# Mutating a minibinder against a bacterial PIN domain protein

A phenylalanine on one of the target's helices is the landmark of this site, an aromatic ring with strands on one side and an arginine close by. The target is a bacterial PIN domain-containing protein, and the binder is a helical miniprotein of 66 residues. All structures and effects described here come from prediction, and binding was never measured.

Target sequence: MAGKTGYTRVLRYFLIDTCLLIKGTEDSNIFFNFYNELNIKYQPVFLIHEGIKFEFLRSAVSADVKQKREELLNILDVTVLPQNKFDDDILQIAQIYHANKVQPNQIHYIDVINAAILNQFAGRVHLLTIDNNDYPPCLFNYEEFFSMEKNNQRSIVGEYIFSKEKYHEGLVKLAAATKEIKK

Starting binder: MTEIEREFLELNYKALEKGDEELEEKYKEKFKEYWFKYYGDKDEENFQKIFKKAMKEIIKEAMEKN

The two are predicted to dock like this:
Amino acid sequence: MAGKTGYTRVLRYFLIDTCLLIKGTEDSNIFFNFYNELNIKYQPVFLIHEGIKFEFLRSAVSADVKQKREELLNILDVTVLPQNKFDDDILQIAQIYHANKVQPNQIHYIDVINAAILNQFAGRVHLLTIDNNDYPPCLFNYEEFFSMEKNNQRSIVGEYIFSKEKYHEGLVKLAAATKEIKK
Amino acid sequence: MTEIEREFLELNYKALEKGDEELEEKYKEKFKEYWFKYYGDKDEENFQKIFKKAMKEIIKEAMEKN
């Protein structure tokens, strides 16, 4: 048996949301600082789904922007997954958000799809995002942050973990509300 | 990939889907033991690259199937 090295980094699957990908093409030097820090901590495997790919590419009209966005996806060696097939999960997540007073205009449909995919993997795929308000604590635990510096401001990349415990609690709340007799 | 390789990778995927980190690591190690034994490769970094590539395919196939 080969001996373990003292430097074996943990393999980690990440779903990268659209805003972080866009940021990566707009300021590649700062993005690669974040990317290098991530690789120090993890052996990352990057995932996106067809919806994220669509959002990322739909604003890439000029040839220069198209090339930069495709280059970033190649550098990250992302795997593009089929879009969510679990419509019931999407609805239940949205209802859990509603029951927890998460404002409907705060959460976009694609963020709910992201949560549904992360739920499918029971929290073993982690989310990377710069939109920290889009993944509320009623379903997510905050794991870590990574700083990106840009002149006079700093961007924060958050690592979030979908919590099956919180999801189960949300489902129990929904079941109880459904059985409630309205007056 | 061989049938045995696929079996260990699919078991790893099922552990990933359950959130069972111990079982996930167990099947990764079984795949690694098979890989080192039958291909003569003892390079840990190369194994990690092979495993990552294979799991990307398994994950994608599993999501397309359903």

That phenylalanine is Phe121, and in the starting model the binder's Tyr13, Leu16, Ile59 and Met63 gather around it. Glu21 and Glu24 on binder helix 2 form salt bridges with target Arg124. Helix 3 lies across the target's strands, where its Lys56 reaches target Asp77. Both chains have a Tyr13.

## Y13E + E17V + E24D

With Y13E + E17V + E24D, the modelled interface deteriorates sharply. The mutant cannot be placed reliably on the target. It swaps the binder tyrosine beside target Phe121 for a charge, puts valine at the lightly engaged position 17, and shortens an acid that paired with target Arg124. Their effects cannot be separated.

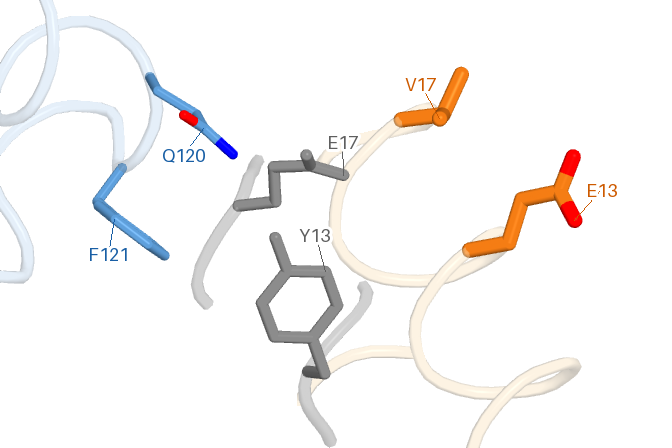
Y13E + E17V overlaid on the earlier pose near target Gln120 and Phe121, with old side chains gray, new ones orange and target residues blue. In every panel, a dashed line is a polar contact in that particular model; the discussion ignores those that don't recur across predictions.

## E17K + Q48E + I59V

E17K + Q48E + I59V is predicted to weaken binding. Binder Lys17 gains a hydrogen bond to the backbone of target Gln120, and Glu48 gains one to target Gln43. However, Val59 only grazes target Tyr13 and Phe121, where isoleucine sat snugly, and binder Lys56 leaves target Thr79. The looser packing may outweigh the polar gains.

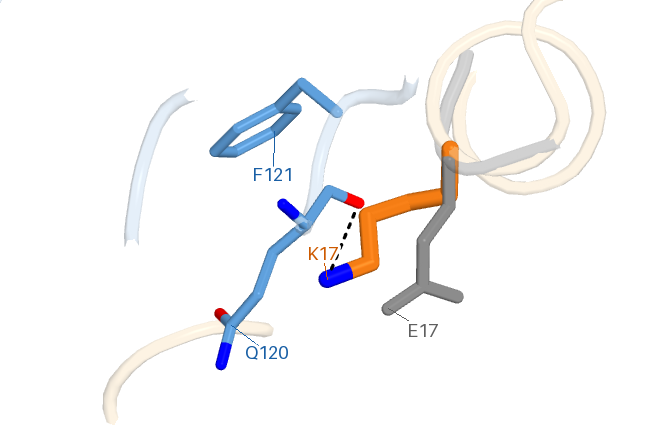
E17K beside target Gln120 and Phe121.

## E24Y

E24Y is computed to be strongly unfavorable. No dependable binding mode remains. Binder Glu24 formed a salt bridge with target Arg124, which a bulky, neutral tyrosine cannot do. Since this is the only mutation, the acid probably helps anchor helix 2.

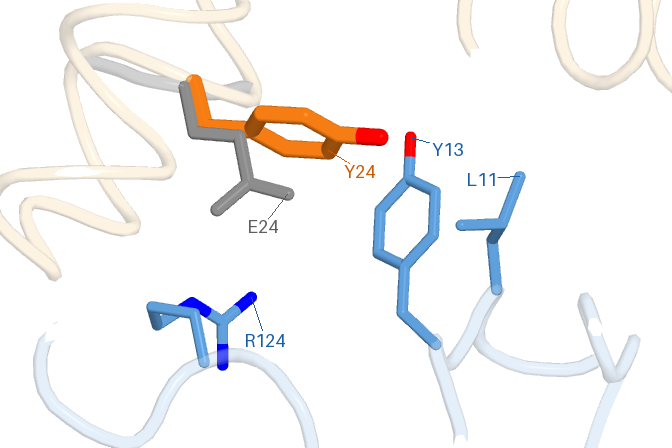
E24Y superimposed on the earlier pose, with target Leu11, Tyr13 and Arg124.

## L16I

L16I is predicted to strengthen binding, and this mutant becomes the best design so far. Binder Ile16, on helix 1, meets the same target residues as leucine did: Tyr13, Phe121 and Arg124. The contacts therefore offer no explanation, though branching nearer the backbone may fit this surface better.

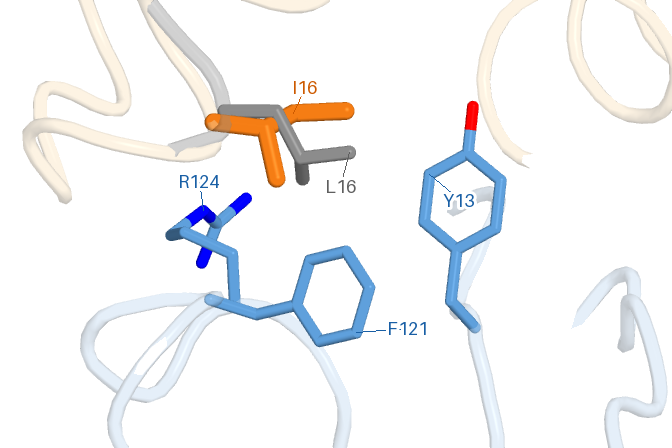
L16I among target Tyr13, Phe121 and Arg124.

## I59L

I59L leaves the modelled interface about as good as before, and is not kept. Binder Leu59 still rests against target Tyr13 and Phe121 but trades Leu81 for Leu47. Binder Met55 and Lys60 pick up target Tyr13 and Thr79, respectively. This hydrophobic patch seems to accept either isomer.

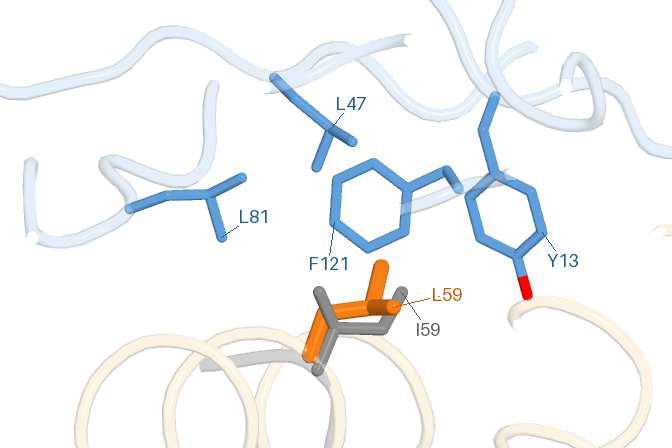
I59L with target Tyr13, Leu47, Leu81 and Phe121.

## I16L + K26Y + F36R

I16L + K26Y + F36R is computed to be unfavorable. Binder positions 26 and 36, on helix 2, make no lasting contact with the target before or after. Leu16 keeps the same partners, while binder Ile59 loses target Phe121. Undoing L16I plausibly contributes, but the other mutations could also disturb the binder's fold.

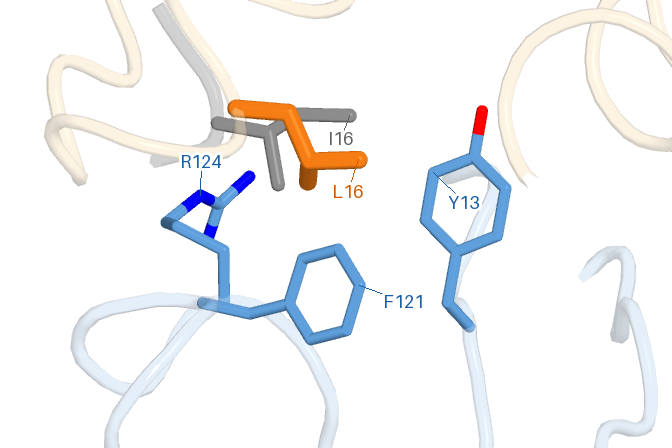
I16L next to target Tyr13, Phe121 and Arg124.

## Y13L

The modelled interface deteriorates with Y13L. Binder Leu13 still touches target Phe121, and binder Met55 gains target Tyr13, so no lost contact accounts for the result. A broad aromatic ring may simply complement the phenylalanine better than leucine does.

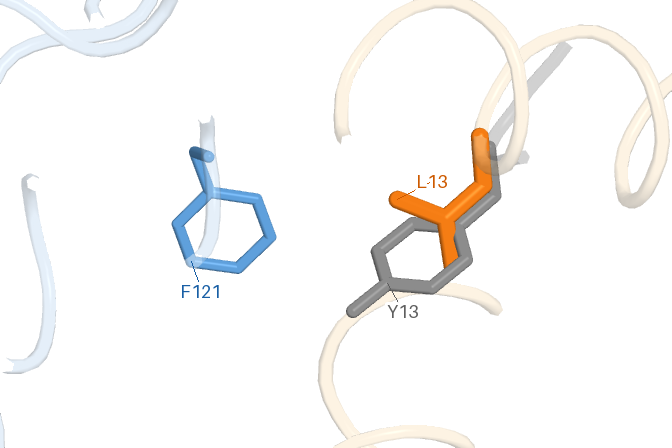
Y13L beside target Phe121.

## K56I

K56I is predicted to weaken binding greatly. Binder Ile56 preserves the lysine's contacts with target Val45 and Thr79, but loses both the salt bridge to Asp77 and the hydrogen bond to its backbone. Binder Lys52 now pairs with Asp77 instead, so the lost polar contacts are an uncertain explanation. Isoleucine's shape may fit poorly here.

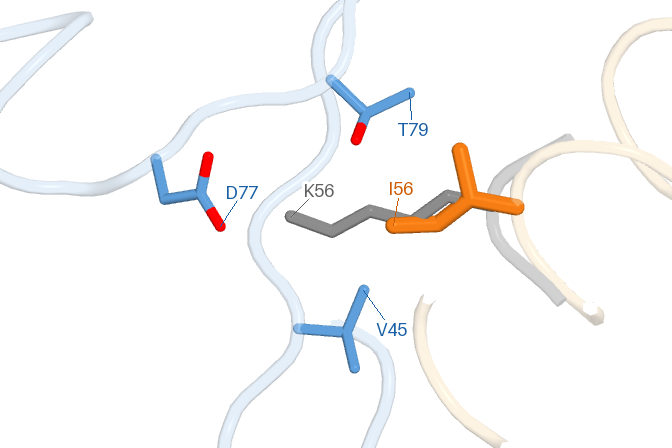
K56I with target Val45, Asp77 and Thr79.

## E24Q + K52Q + M63L

E24Q + K52Q + M63L is computed to be highly unfavorable. The model finds no convincing placement. Binder Lys52 had lain against target Leu11 and Val45, and Met63 against Leu81, Pro82 and Phe121. Neutralizing Glu24, a partner of target Arg124, is a likely contributor given E24Y, although either helix 3 mutation could share the blame.

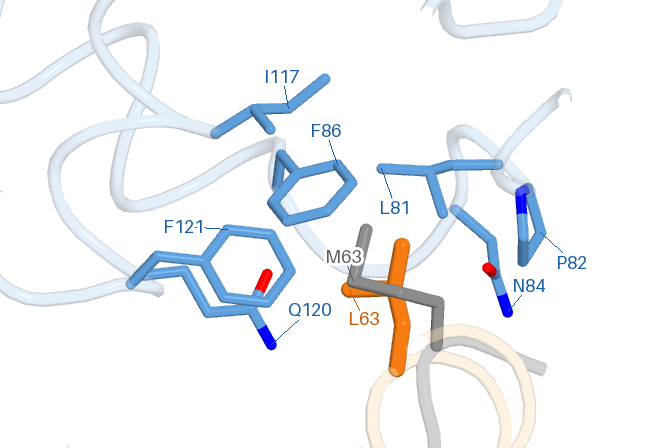
M63L near target Leu81, Pro82, Phe86 and Phe121.

## E29N + K60E + N66S

With E29N + K60E + N66S, the modelled interface deteriorates markedly. Binder position 29 stays clear of the target, position 60 only skims the region around target Val80 and Pro82, and the terminal residue shifts a faint contact from target Asn84 to Lys85. Binder Lys52 even gains a hydrogen bond to the backbone of target Pro44, and Met63 reaches target Phe86. These contacts do not explain the decline.

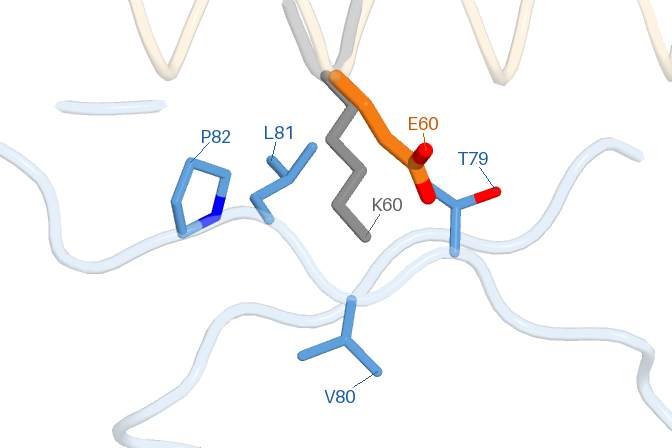
K60E alongside target Thr79, Val80, Leu81 and Pro82.

## K56H

K56H is predicted to weaken binding severely. The binder no longer settles into a credible position. Its lysine had run past target Val45 and Thr79 to Asp77, and a stiff imidazole ring may be hard to accommodate against these strands.

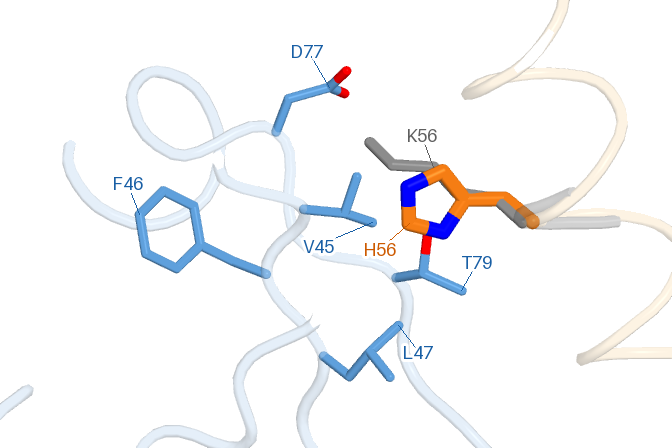
K56H laid onto the earlier pose, near target Val45, Leu47, Asp77 and Thr79.

## I16L + E21D + E24G

I16L + E21D + E24G is computed to be very unfavorable. Its position on the target is unresolved. Besides reverting position 16, it shortens one of the binder acids facing target Arg124 and replaces the other with glycine, which also tends to destabilize helices. This fits a need for Glu24 without isolating it.

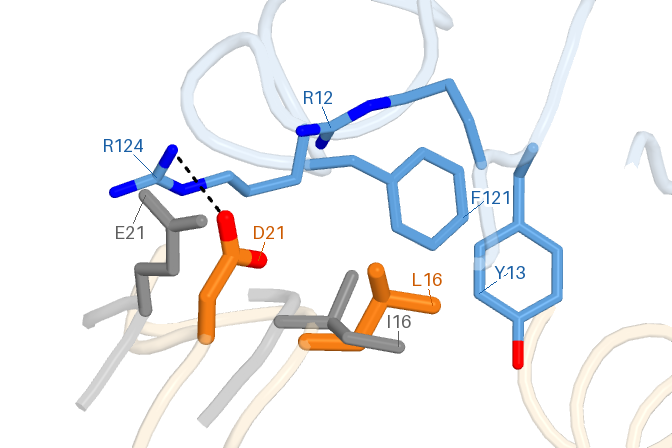
I16L + E21D with target Arg12, Tyr13, Phe121 and Arg124.

## K56P

The modelled interface improves with K56P, which joins L16I in the best design so far. Binder Pro56 retains target Val45 and Thr79 and gives up the bonds to Asp77. Elsewhere, binder Glu45 reaches target Tyr7 and Met55 meets target Tyr13.

Isoleucine lost the same bonds, so their loss alone cannot explain its poor showing. Proline usually strains a helix, but here its compact ring, or a slight bend, may seat helix 3 better against the strands.

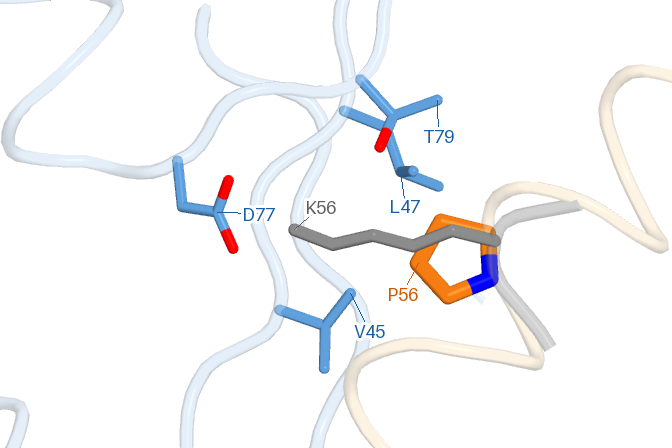
K56P with target Val45, Leu47, Asp77 and Thr79.

## E17R + Q48M + N66I

E17R + Q48M + N66I is predicted to strengthen binding, and all three mutations are carried forward. Where glutamate made only glancing contact, binder Arg17 hydrogen-bonds to the side chain and backbone of target Gln120 and leans on Phe121. Met48 exchanges faint contacts with target Tyr7 and Gln43 for hydrophobic packing against Leu11.

Binder Ile66 finds target Phe86, which the asparagine did not hold, and Met63 joins it there. Binder Tyr13, meanwhile, loses target Phe121. Each mutation adds plausible contacts, but none can be credited alone.

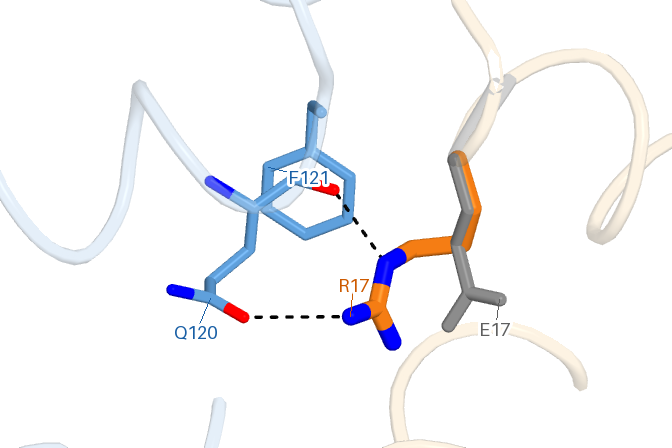
E17R beside target Gln120 and Phe121.

## E21I

E21I is computed to be roughly neutral, so glutamate stays. Binder Ile21 loses the salt bridge but still lies against target Arg124. With Glu24 available to supply the charge, nonpolar contact with the arginine appears sufficient here.

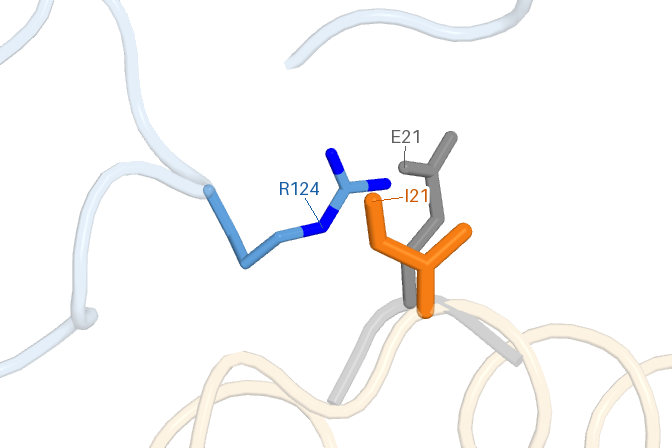
E21I next to target Arg124.

## What the target wants from a binder

The best design overall carries L16I + E17R + Q48M + K56P + N66I. Its interface is modelled with confidence, and it is predicted to bind far better than the starting design.

Final binder: MTEIEREFLELNYKAIRKGDEELEEKYKEKFKEYWFKYYGDKDEENFMKIFKKAMPEIIKEAMEKI

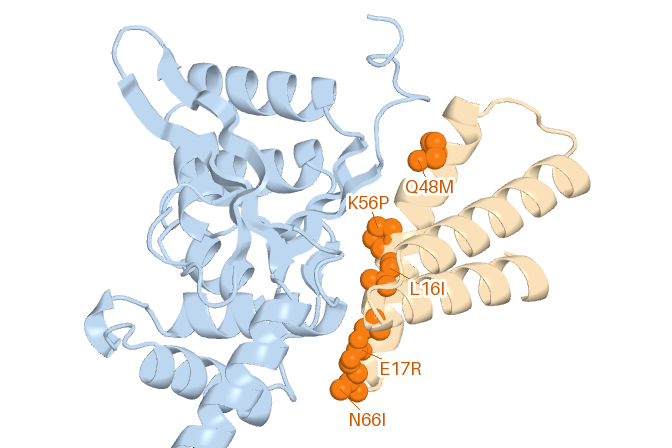
The final complex, with the target pale blue, the binder pale orange and side chains that differ from the start as orange spheres.

The predictions favor hydrophobic cover over target Tyr13 and Phe121. Isoleucine is preferred to leucine at binder position 16, while either serves at 59, where valine seems to fall short. Tyrosine beat leucine at position 13, although its contact with Phe121 is gone in the final model.

Along the target's strands and adjoining loop, the favored design is also largely nonpolar. Binder Met48 and Phe51 cover Leu11, Met55 meets Tyr13, Met63 spans Leu81, Pro82, Phe86 and Phe121, and Ile66 adds to Phe86. Position 56 does best with proline and tolerates lysine. In the final model, binder Lys53 supplies the salt bridge to target Asp77.

Among polar contacts, the predictions most clearly favor binder Glu24 opposite target Arg124. Every mutant that altered it lost a reliable pose, though only tyrosine was tested alone. The charge at position 21 appears dispensable. Arg17 suits target Gln120, but like Met48 and Ile66 it is supported only as part of a group. The changes to avoid are replacing Glu24, putting isoleucine or histidine at 56, and probably thinning the packing around target Phe121.